# Side chain by side chain: a minibinder for a DUF493 protein

The surface this binder covers on its target, a bacterial DUF493 domain-containing protein, comes in two parts. One is a long N-terminal loop rich in proline and phenylalanine. The other is a face of β-strands, bordered by a helix and a serine-rich loop, where hydrophobic side chains lie among lysines.

The target sequence: MNIDPFPKPFSCKEKPSIQYPCSWTYKVIGLNENALRQAIKTVTGDRNLLITRSHTSSGGKYCSLNVELVVEDDETRLKFYQHLKNHAAVKVVM

The starting design, a helical minibinder of 88 residues: SSEEEIDFAADYIVDLGREDPMEAGSFLMNLYLRADDPDLLAKIVARYLKKLGVPIKTIDKAIEYAKKNGADKEFINFLKEVKNNVAN

The predicted pose of the binder on its target:
């Protein structure tokens, strides 16, 4: 067993800084796509969203959606993260 | 609970890599670059490596490779944190 979990190390000398306002994408993962979509709408309210499917397992065990919206600052970005993470339909937010 | 979330995230990544190992690696690097909580991510990566049965020596080689290729200290420290979580 010798899988390298990361791409080759880079000159990744620094993480990019976030300049606000900006478009941010959350990856939301769970077991039921309709439930995920409802969770997203509950958390984000009337915000303009772009929701797209992302890669899922070949067996269809997981549903993964990308949720893109404009966030104004760190507080807003982290609040959406926390609200998504705490929703019962959402198993993981990344 | 945090333990359940870590385990679920690791299982998701294992499943993603079963279909395409390069996709699992790219996914994890993207998470690292965006992470607000690198300690949590290190726990997820460690759980993922445990589920795959990756030996600690492989993590040591990744750290050595990162150092030799000029990766920044933050990334090297992240890999060391992953190793610590696998060992414990």
């Amino acid at each position: 067993m010798n899988i390298d979990p990361f791409p080759k190390p880079f000159s990744c000398k620094e993480k990019p800084s976030i300049q606000y306002p900006c478009s941010w994408t959350y990856k939301v993962i769970g077991l039921n796509e309709n439930a995920l979509r409802q969770a997203i709408k509950t958390v984000t309210g009337d915000r303009n969203l772009l929701i797209t499917r992302s890669h899922t397992s070949s067996g269809g065990k997981y549903c993964s959606l990308n949720v893109e919206l404009v966030v104004e600052d760190d507080e807003t970005r982290l609040k959406f993260y926390q609200h998504l993470k705490n929703h019962a339909a959402v198993k993981v937010v990344m | 609970s945090s333990e359940e979330e870590i385990d679920f995230a690791a299982d998701y990544i294992v499943d993603l890599g079963r279909e395409d190992p390069m996709e699992a690696g790219s996914f994890l690097m993207n998470l690292y670059l965006r992470a607000d909580d690198p300690d949590l991510l290190a726990k997820i990566v460690a759980r993922y490596l445990k589920k795959l049965g990756v030996p600690i020596k492989t993590i040591d080689k990744a750290i050595e490779y990162a150092k030799k290729n000029g990766a920044d200290k933050e990334f090297i420290n992240f890999l060391k944190e992953v190793k610590n979580n696998v060992a414990n």

All structures and effects described here come from computation, and none from experiment. Each mutant is built on the best design so far, called the parent sequence, and compared with it.

## Mutant 1: A9W+Y12T

In the binder's first helix, Ala9 rests against the target's Val92, and Tyr12 against its Ile29 and Tyr62. By the model's reckoning, A9W+Y12T is a far weaker binder than the parent sequence. The mutant cannot be placed reliably, so its contacts are unknown. Tryptophan may be too bulky, threonine too small, or both.

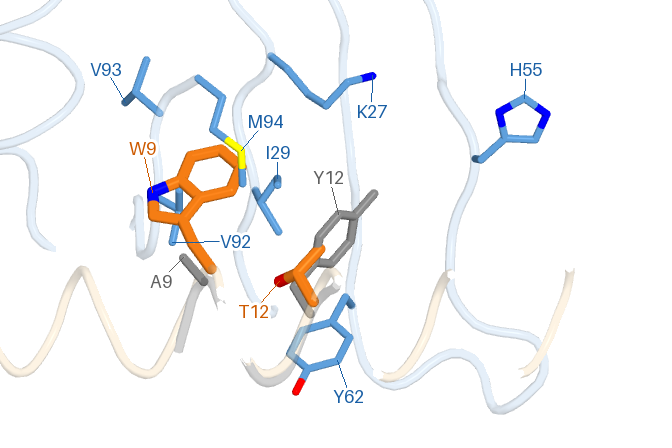
A9W+Y12T laid onto the parent's pose, with old side chains gray, new ones orange, and target residues including Ile29, Tyr62 and Val92 blue. Here and below, any dashes link polar atoms that lie close in one sampled model; the discussion ignores those that don't recur across predictions.

## Mutant 2: Y12L

Here binder Tyr12 changes alone, putting leucine in place of the ring that meets the target's Ile29 and Tyr62. Y12L seems to diminish predicted affinity sharply. Again no trustworthy pose emerges, which suggests that hydrophobicity alone is not enough at this position.

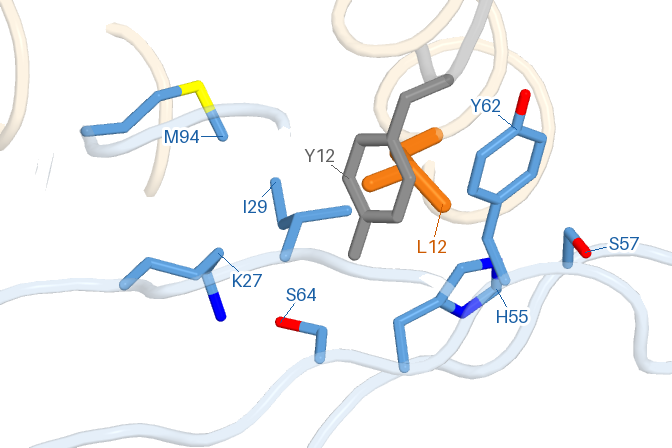
Y12L near target Lys27, Ile29, Tyr62 and Met94.

## Mutant 3: M29Y+Y65R

Met29, in the binder's second helix, touches target Pro7 and Phe10, while Tyr65, in its fourth, touches target Lys8 and Pro9. When binding is computed for M29Y+Y65R, the result is a gain over the parent sequence, and both changes carry forward.

Tyr29 stays against target Phe10 and hydrogen-bonds to the backbone of neighboring Ser11. Arg65 forms a salt bridge with the target's Asp4 and a hydrogen bond to its Phe6 backbone. An extended loop leaves backbone groups free for such bonds, so either change could be helping.

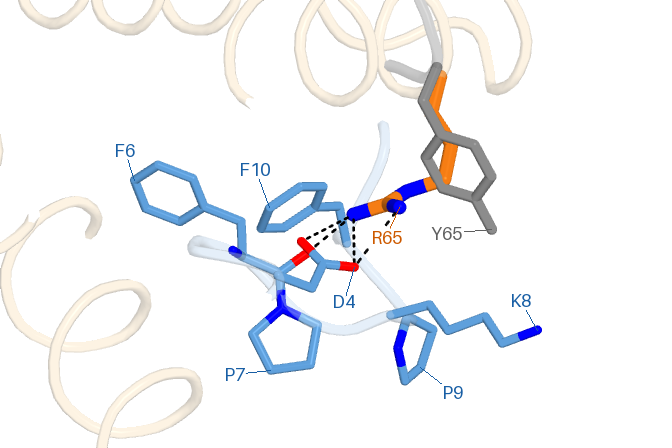
Y65R beside target Asp4, Phe6, Lys8 and Pro9.

## Mutant 4: Y29N

The binder's new Tyr29, which meets target Phe10 and Ser11, becomes asparagine. The Y29N change decreases modelled affinity for the target and is dropped. Asn29 keeps both partners and the backbone hydrogen bond, so local contacts don't explain the loss. Farther off, binder Tyr12 loses touch with target Lys27 and Met94.

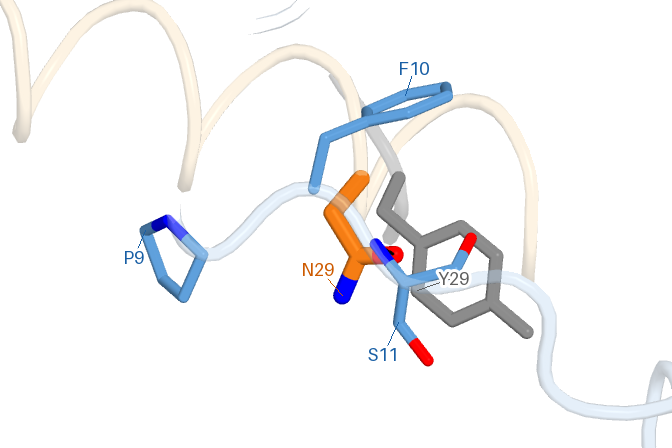
Y29N with target Pro9, Phe10 and Ser11.

## Mutant 5: F8I

Phe8, in the binder's first helix, lies among the target's Ile29, Leu31, Tyr62, Lys91 and Val92. Let's talk about F8I: it is predicted to help binding, and it joins the parent sequence.

Ile8 keeps only target Tyr62, Lys91 and Val92, while binder Asp15 gains a hydrogen bond to the backbone of target Ser58. A more compact hydrophobic side chain may let the helix settle better.

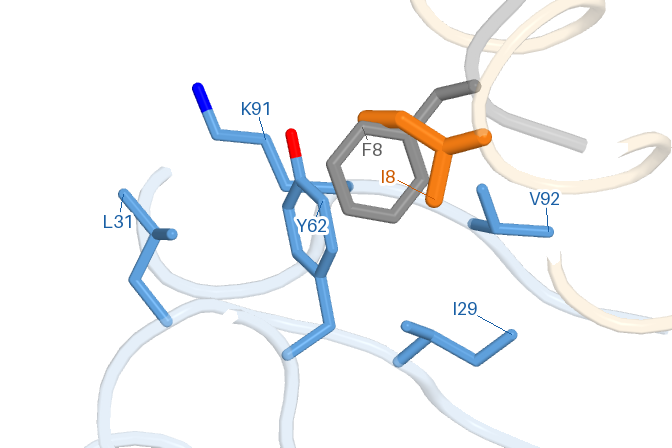
F8I among target Ile29, Leu31, Tyr62, Lys91 and Val92.

## Mutant 6: A9M+F75R

Binder Ala9 sits against target Val92, and Phe75, in the binder's fifth helix, against target Phe10. The model reckons A9M+F75R a much weaker binder than the parent sequence.

Met9 extends to target Met94, and Arg75 adds hydrogen bonds to the target backbone at Cys12 and Glu14, so the new contacts alone don't account for the drop. Crowding at position 9 or a charge beside a hydrophobic ring could outweigh them.

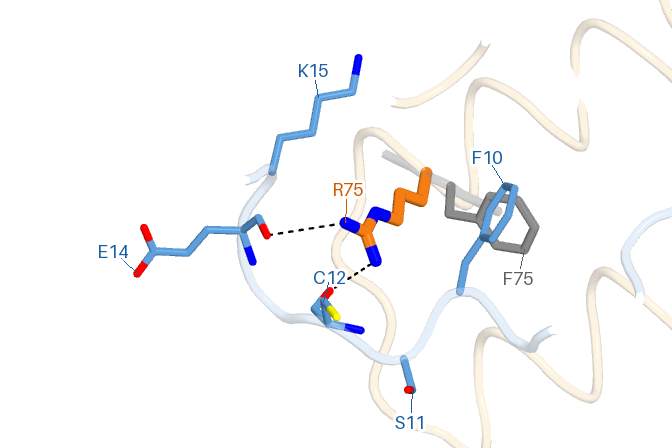
F75R with target Phe10, Cys12 and Glu14.

## Mutant 7: E5H+L31P

Glu5, in the binder's first helix, forms a salt bridge with the target's Lys85 and touches its Val92. Leu31, in the second helix, meets target Met94. E5H+L31P seems to lower computed affinity.

His5 trades the salt bridge for a hydrogen bond to the backbone of target Lys91, and Pro31 shifts to target Lys15 and Pro16. The lost charge pair and proline's tendency to disrupt helices are both plausible causes.

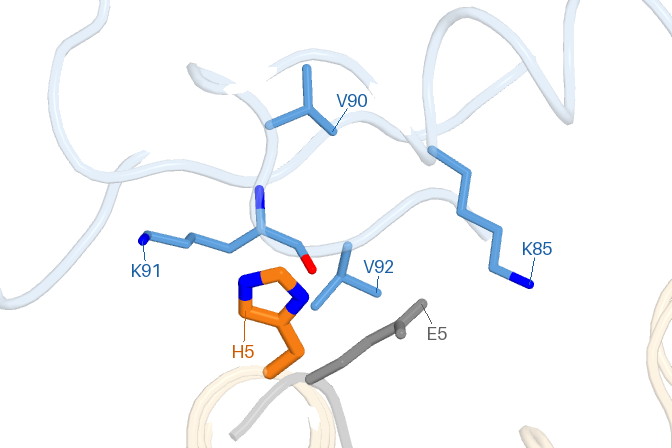
E5H near target Lys85, Lys91 and Val92.

## Mutant 8: Y32P+A71P

Tyr32, in the binder's second helix, lies along target Lys15 and makes a backbone hydrogen bond with it. Ala71, in a binder loop, only grazes target Cys12. Modelling the binding of Y32P+A71P gives a loss relative to the parent sequence.

Pro32 has no lasting contact with the target, while Pro71 remains at the fringe. Proline lacks both a backbone NH and an aromatic ring, which may matter at position 32, though the changes aren't tested separately.

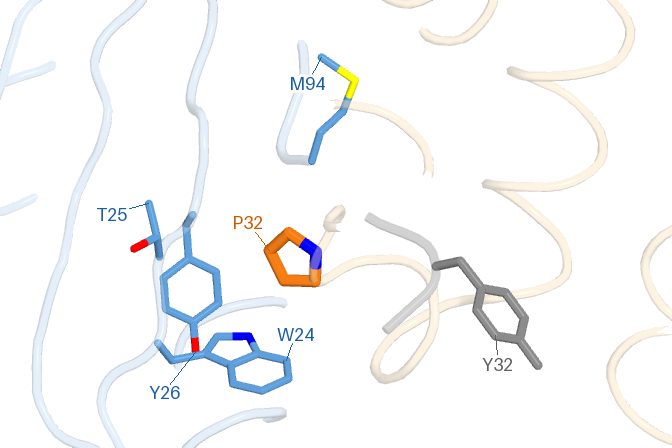
Y32P, with the old binder laid onto the new pose, near target Trp24, Thr25, Tyr26 and Met94.

## Mutant 9: G17Y+Y29M

Gly17, in the binder's first helix, has no consistent partner, while binder Tyr29 touches target Phe10. Together, the G17Y+Y29M changes increase predicted affinity, and both are kept.

Tyr17 spreads across the target's Ile3, Asp4, Pro5 and Pro7 and hydrogen-bonds to the Asp4 backbone. The restored Met29 meets target Phe10 and Ser11. Aromatic rings sit well against prolines, making the new tyrosine an appealing explanation, although no mutant isolates it.

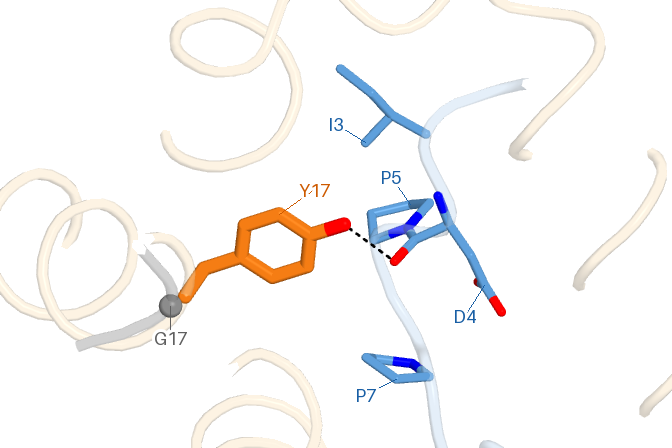
G17Y with target Ile3, Asp4, Pro5 and Pro7.

## Mutant 10: V45I

Val45, in the binder's third helix, contacts target Phe6. What about V45I? It leaves predicted binding about the same, so valine stays. Ile45 also reaches target Phe10, but binder Arg65 loses its hydrogen bond to the target's Phe6 backbone, and the effects may cancel.

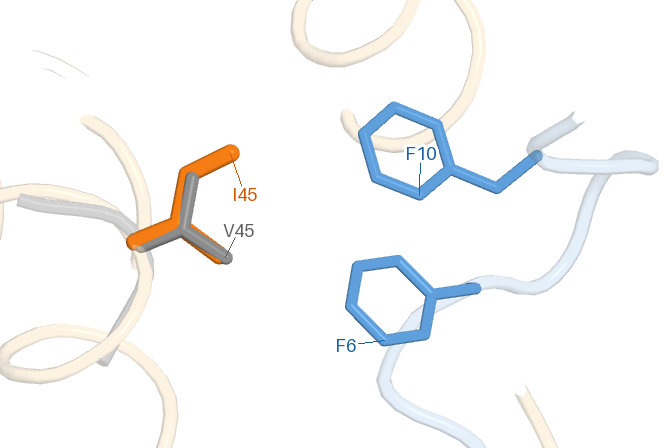
V45I beside target Phe6 and Phe10.

## Mutant 11: Y12V+A71E

In the current parent sequence, Tyr12 hydrogen-bonds to the target's Lys27 and Ser54 and nestles among its Ile29, His55, Ser57 and Met94. Binder Ala71 skims the target from Ser11 to Lys13. By the model's reckoning, Y12V+A71E binds far more weakly.

Val12 retains only target Ile29 and Met94. Glu71 gains a hydrogen bond to the backbone of target Cys12, but any benefit is probably too small to offset the missing ring.

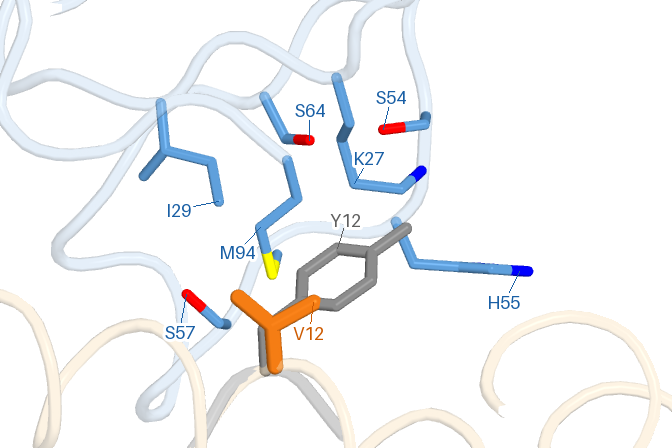
Y12V among target Lys27, Ile29, Ser54, His55 and Met94.

## Mutant 12: D15E+L52F

Asp15, in the binder's first helix, touches the target's Ser57 and bonds to its Ser58 backbone. Leu52, in the third helix, rests on target Pro5. D15E+L52F seems to diminish affinity in the model.

The longer Glu15 finds no stable partner. Phe52 moves to target Ile3, and binder Tyr17 loses target Asp4 and Pro5. Extra size at either changed position may disturb a close fit.

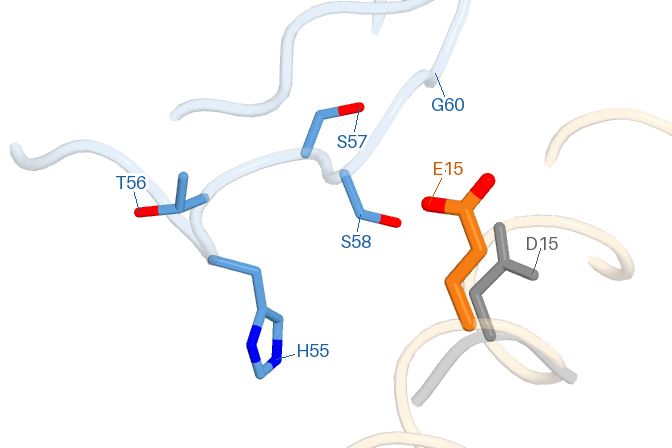
D15E near target His55, Ser57 and Ser58.

## Mutant 13: Y12A+Y17I

Binder Tyr12 spans the target's strands and serine-rich loop, while Tyr17 covers its N-terminal loop. Examined for binding, Y12A+Y17I shows a large predicted loss. Both replacements merely brush the surfaces the tyrosines covered, presumably because neither offers a broad ring or a hydroxyl.

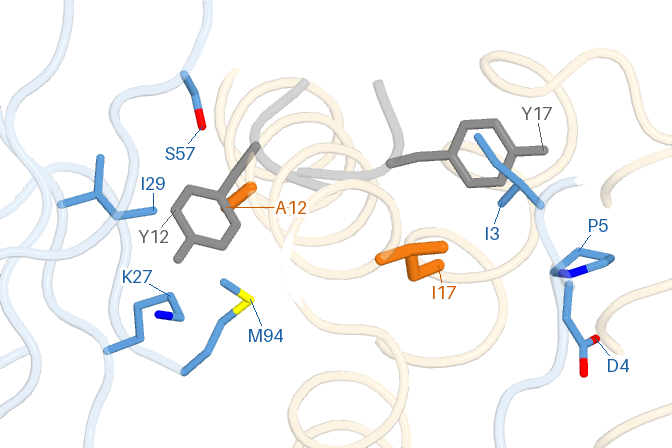
Y12A+Y17I with target Ile3, Asp4, Pro5, Lys27, Ile29 and Met94.

## Mutant 14: E19D+L52F

Glu19, late in the binder's first helix, leans on target His55, and binder Leu52 on target Pro5. The E19D+L52F pair decreases the binder's expected affinity.

The shorter Asp19 no longer holds a contact. Phe52 again turns to target Ile3, while binder Tyr17 loses that residue and target Asp4. The two rings may be competing for space.

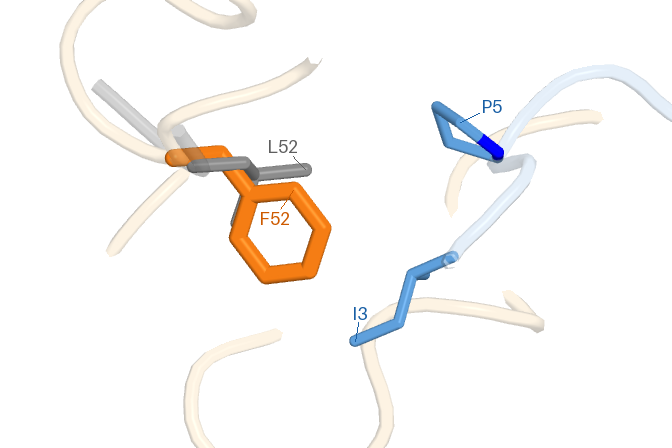
L52F beside target Ile3 and Pro5.

## Mutant 15: Y12Q

Binder Tyr12 combines nonpolar contact with hydrogen bonds to target Lys27 and Ser54. Let's consider Y12Q: it is predicted to hurt binding badly. Gln12 touches the target's Ile29 and bonds to its Thr56, but loses the tyrosine's other partners. Hydrogen bonding without the ring appears insufficient.

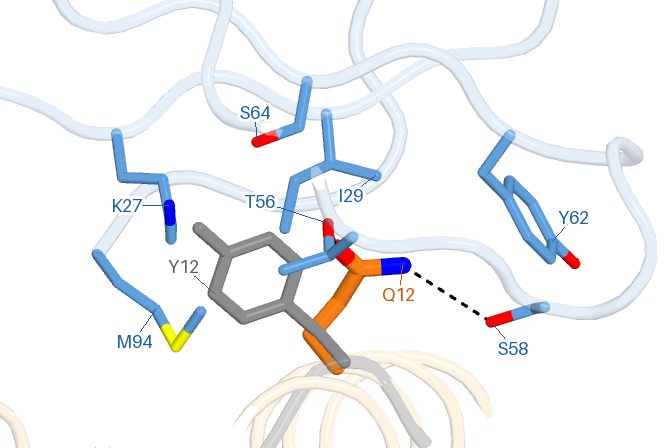
Y12Q with target Lys27, Ile29, Thr56 and Met94.

## Mutant 16: L52M+F75V

Binder Leu52 meets target Pro5, and binder Phe75 covers target Phe10, Ser11 and Cys12. The model rates L52M+F75V a weaker binder than the parent sequence.

Val75 reaches only target Phe10. Met52 shifts to target Ile3, as phenylalanine does, and binder Tyr17 again loses contacts. Either change could loosen the hold on the loop.

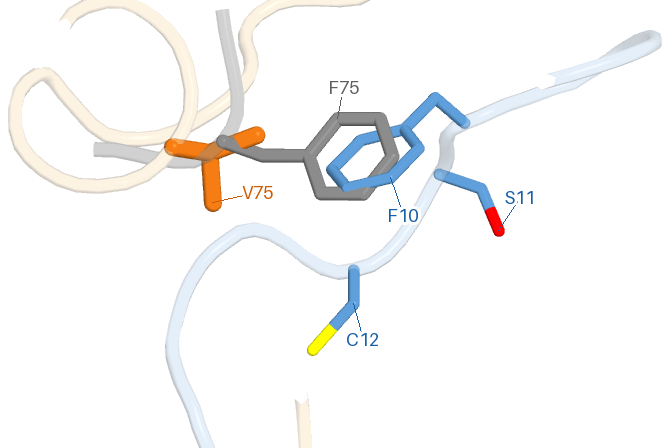
F75V with target Phe10, Ser11 and Cys12.

## Mutant 17: G25A+D72S

Gly25, in the binder's second helix, lies just within reach of target Pro7. Asp72, in a binder loop, pairs backbone to backbone with the target's Cys12 and touches its Lys13. G25A+D72S seems to leave predicted affinity intact, and the parent sequence stands.

Ser72 preserves the backbone pairing, which needs no particular side chain. Ala25 meets target Pro7 and Lys8, but binder Tyr17 and Pro21 give up that proline, perhaps an even trade.

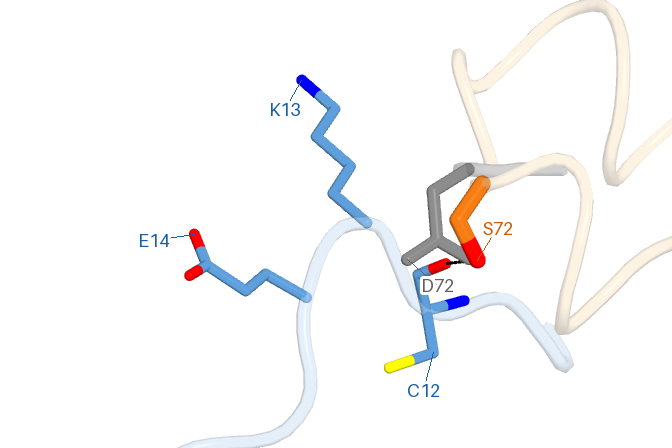
D72S beside target Cys12, Lys13 and Glu14.

## What this target wants from a binder

The best design is mutant 9, which differs from the start by F8I+G17Y+Y65R. It is predicted to bind far better than the start, with a confidently modelled interface.

Its sequence: SSEEEIDIAADYIVDLYREDPMEAGSFLMNLYLRADDPDLLAKIVARYLKKLGVPIKTIDKAIERAKKNGADKEFINFLKEVKNNVAN

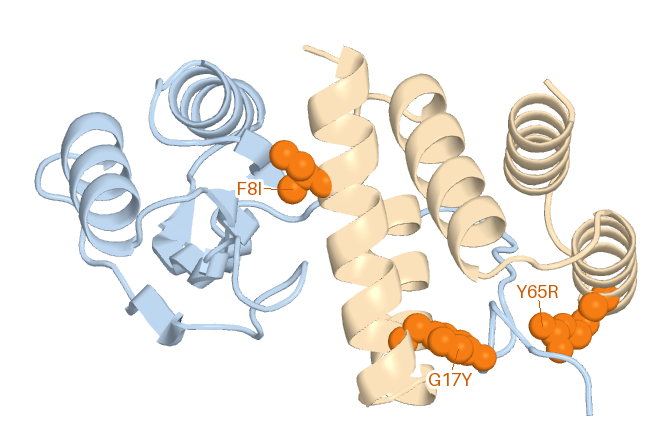
The final complex, with the target pale blue, the binder pale orange, and side chains that differ from the start as orange spheres.

On the strand face, the predictions most clearly favor tyrosine at binder position 12, lying against target Ile29 and Met94 and hydrogen-bonding to target Lys27 and Ser54. Leucine and glutamine each fare far worse alone, and other aromatics are untested. Nearby, isoleucine is preferred to phenylalanine at binder position 8. Paired changes also point toward a small residue at 9, aspartate at 15, and glutamate at 5 facing target Lys85.

Along the target's N-terminal loop, the favored binder has Tyr17 over the prolines, Arg65 bonding to the backbone, Leu52 against target Pro5 and Phe75 against target Phe10. These preferences also rest on paired changes, so they are less certain. Binder positions 25, 45 and 72 tolerate the modest swaps tried.

The predictions argue against removing the ring at binder position 12 and, more tentatively, against bulk at 9, prolines at 31 or 32, and replacements at 52 that unsettle Tyr17. They favor a good fit over simply adding contacts.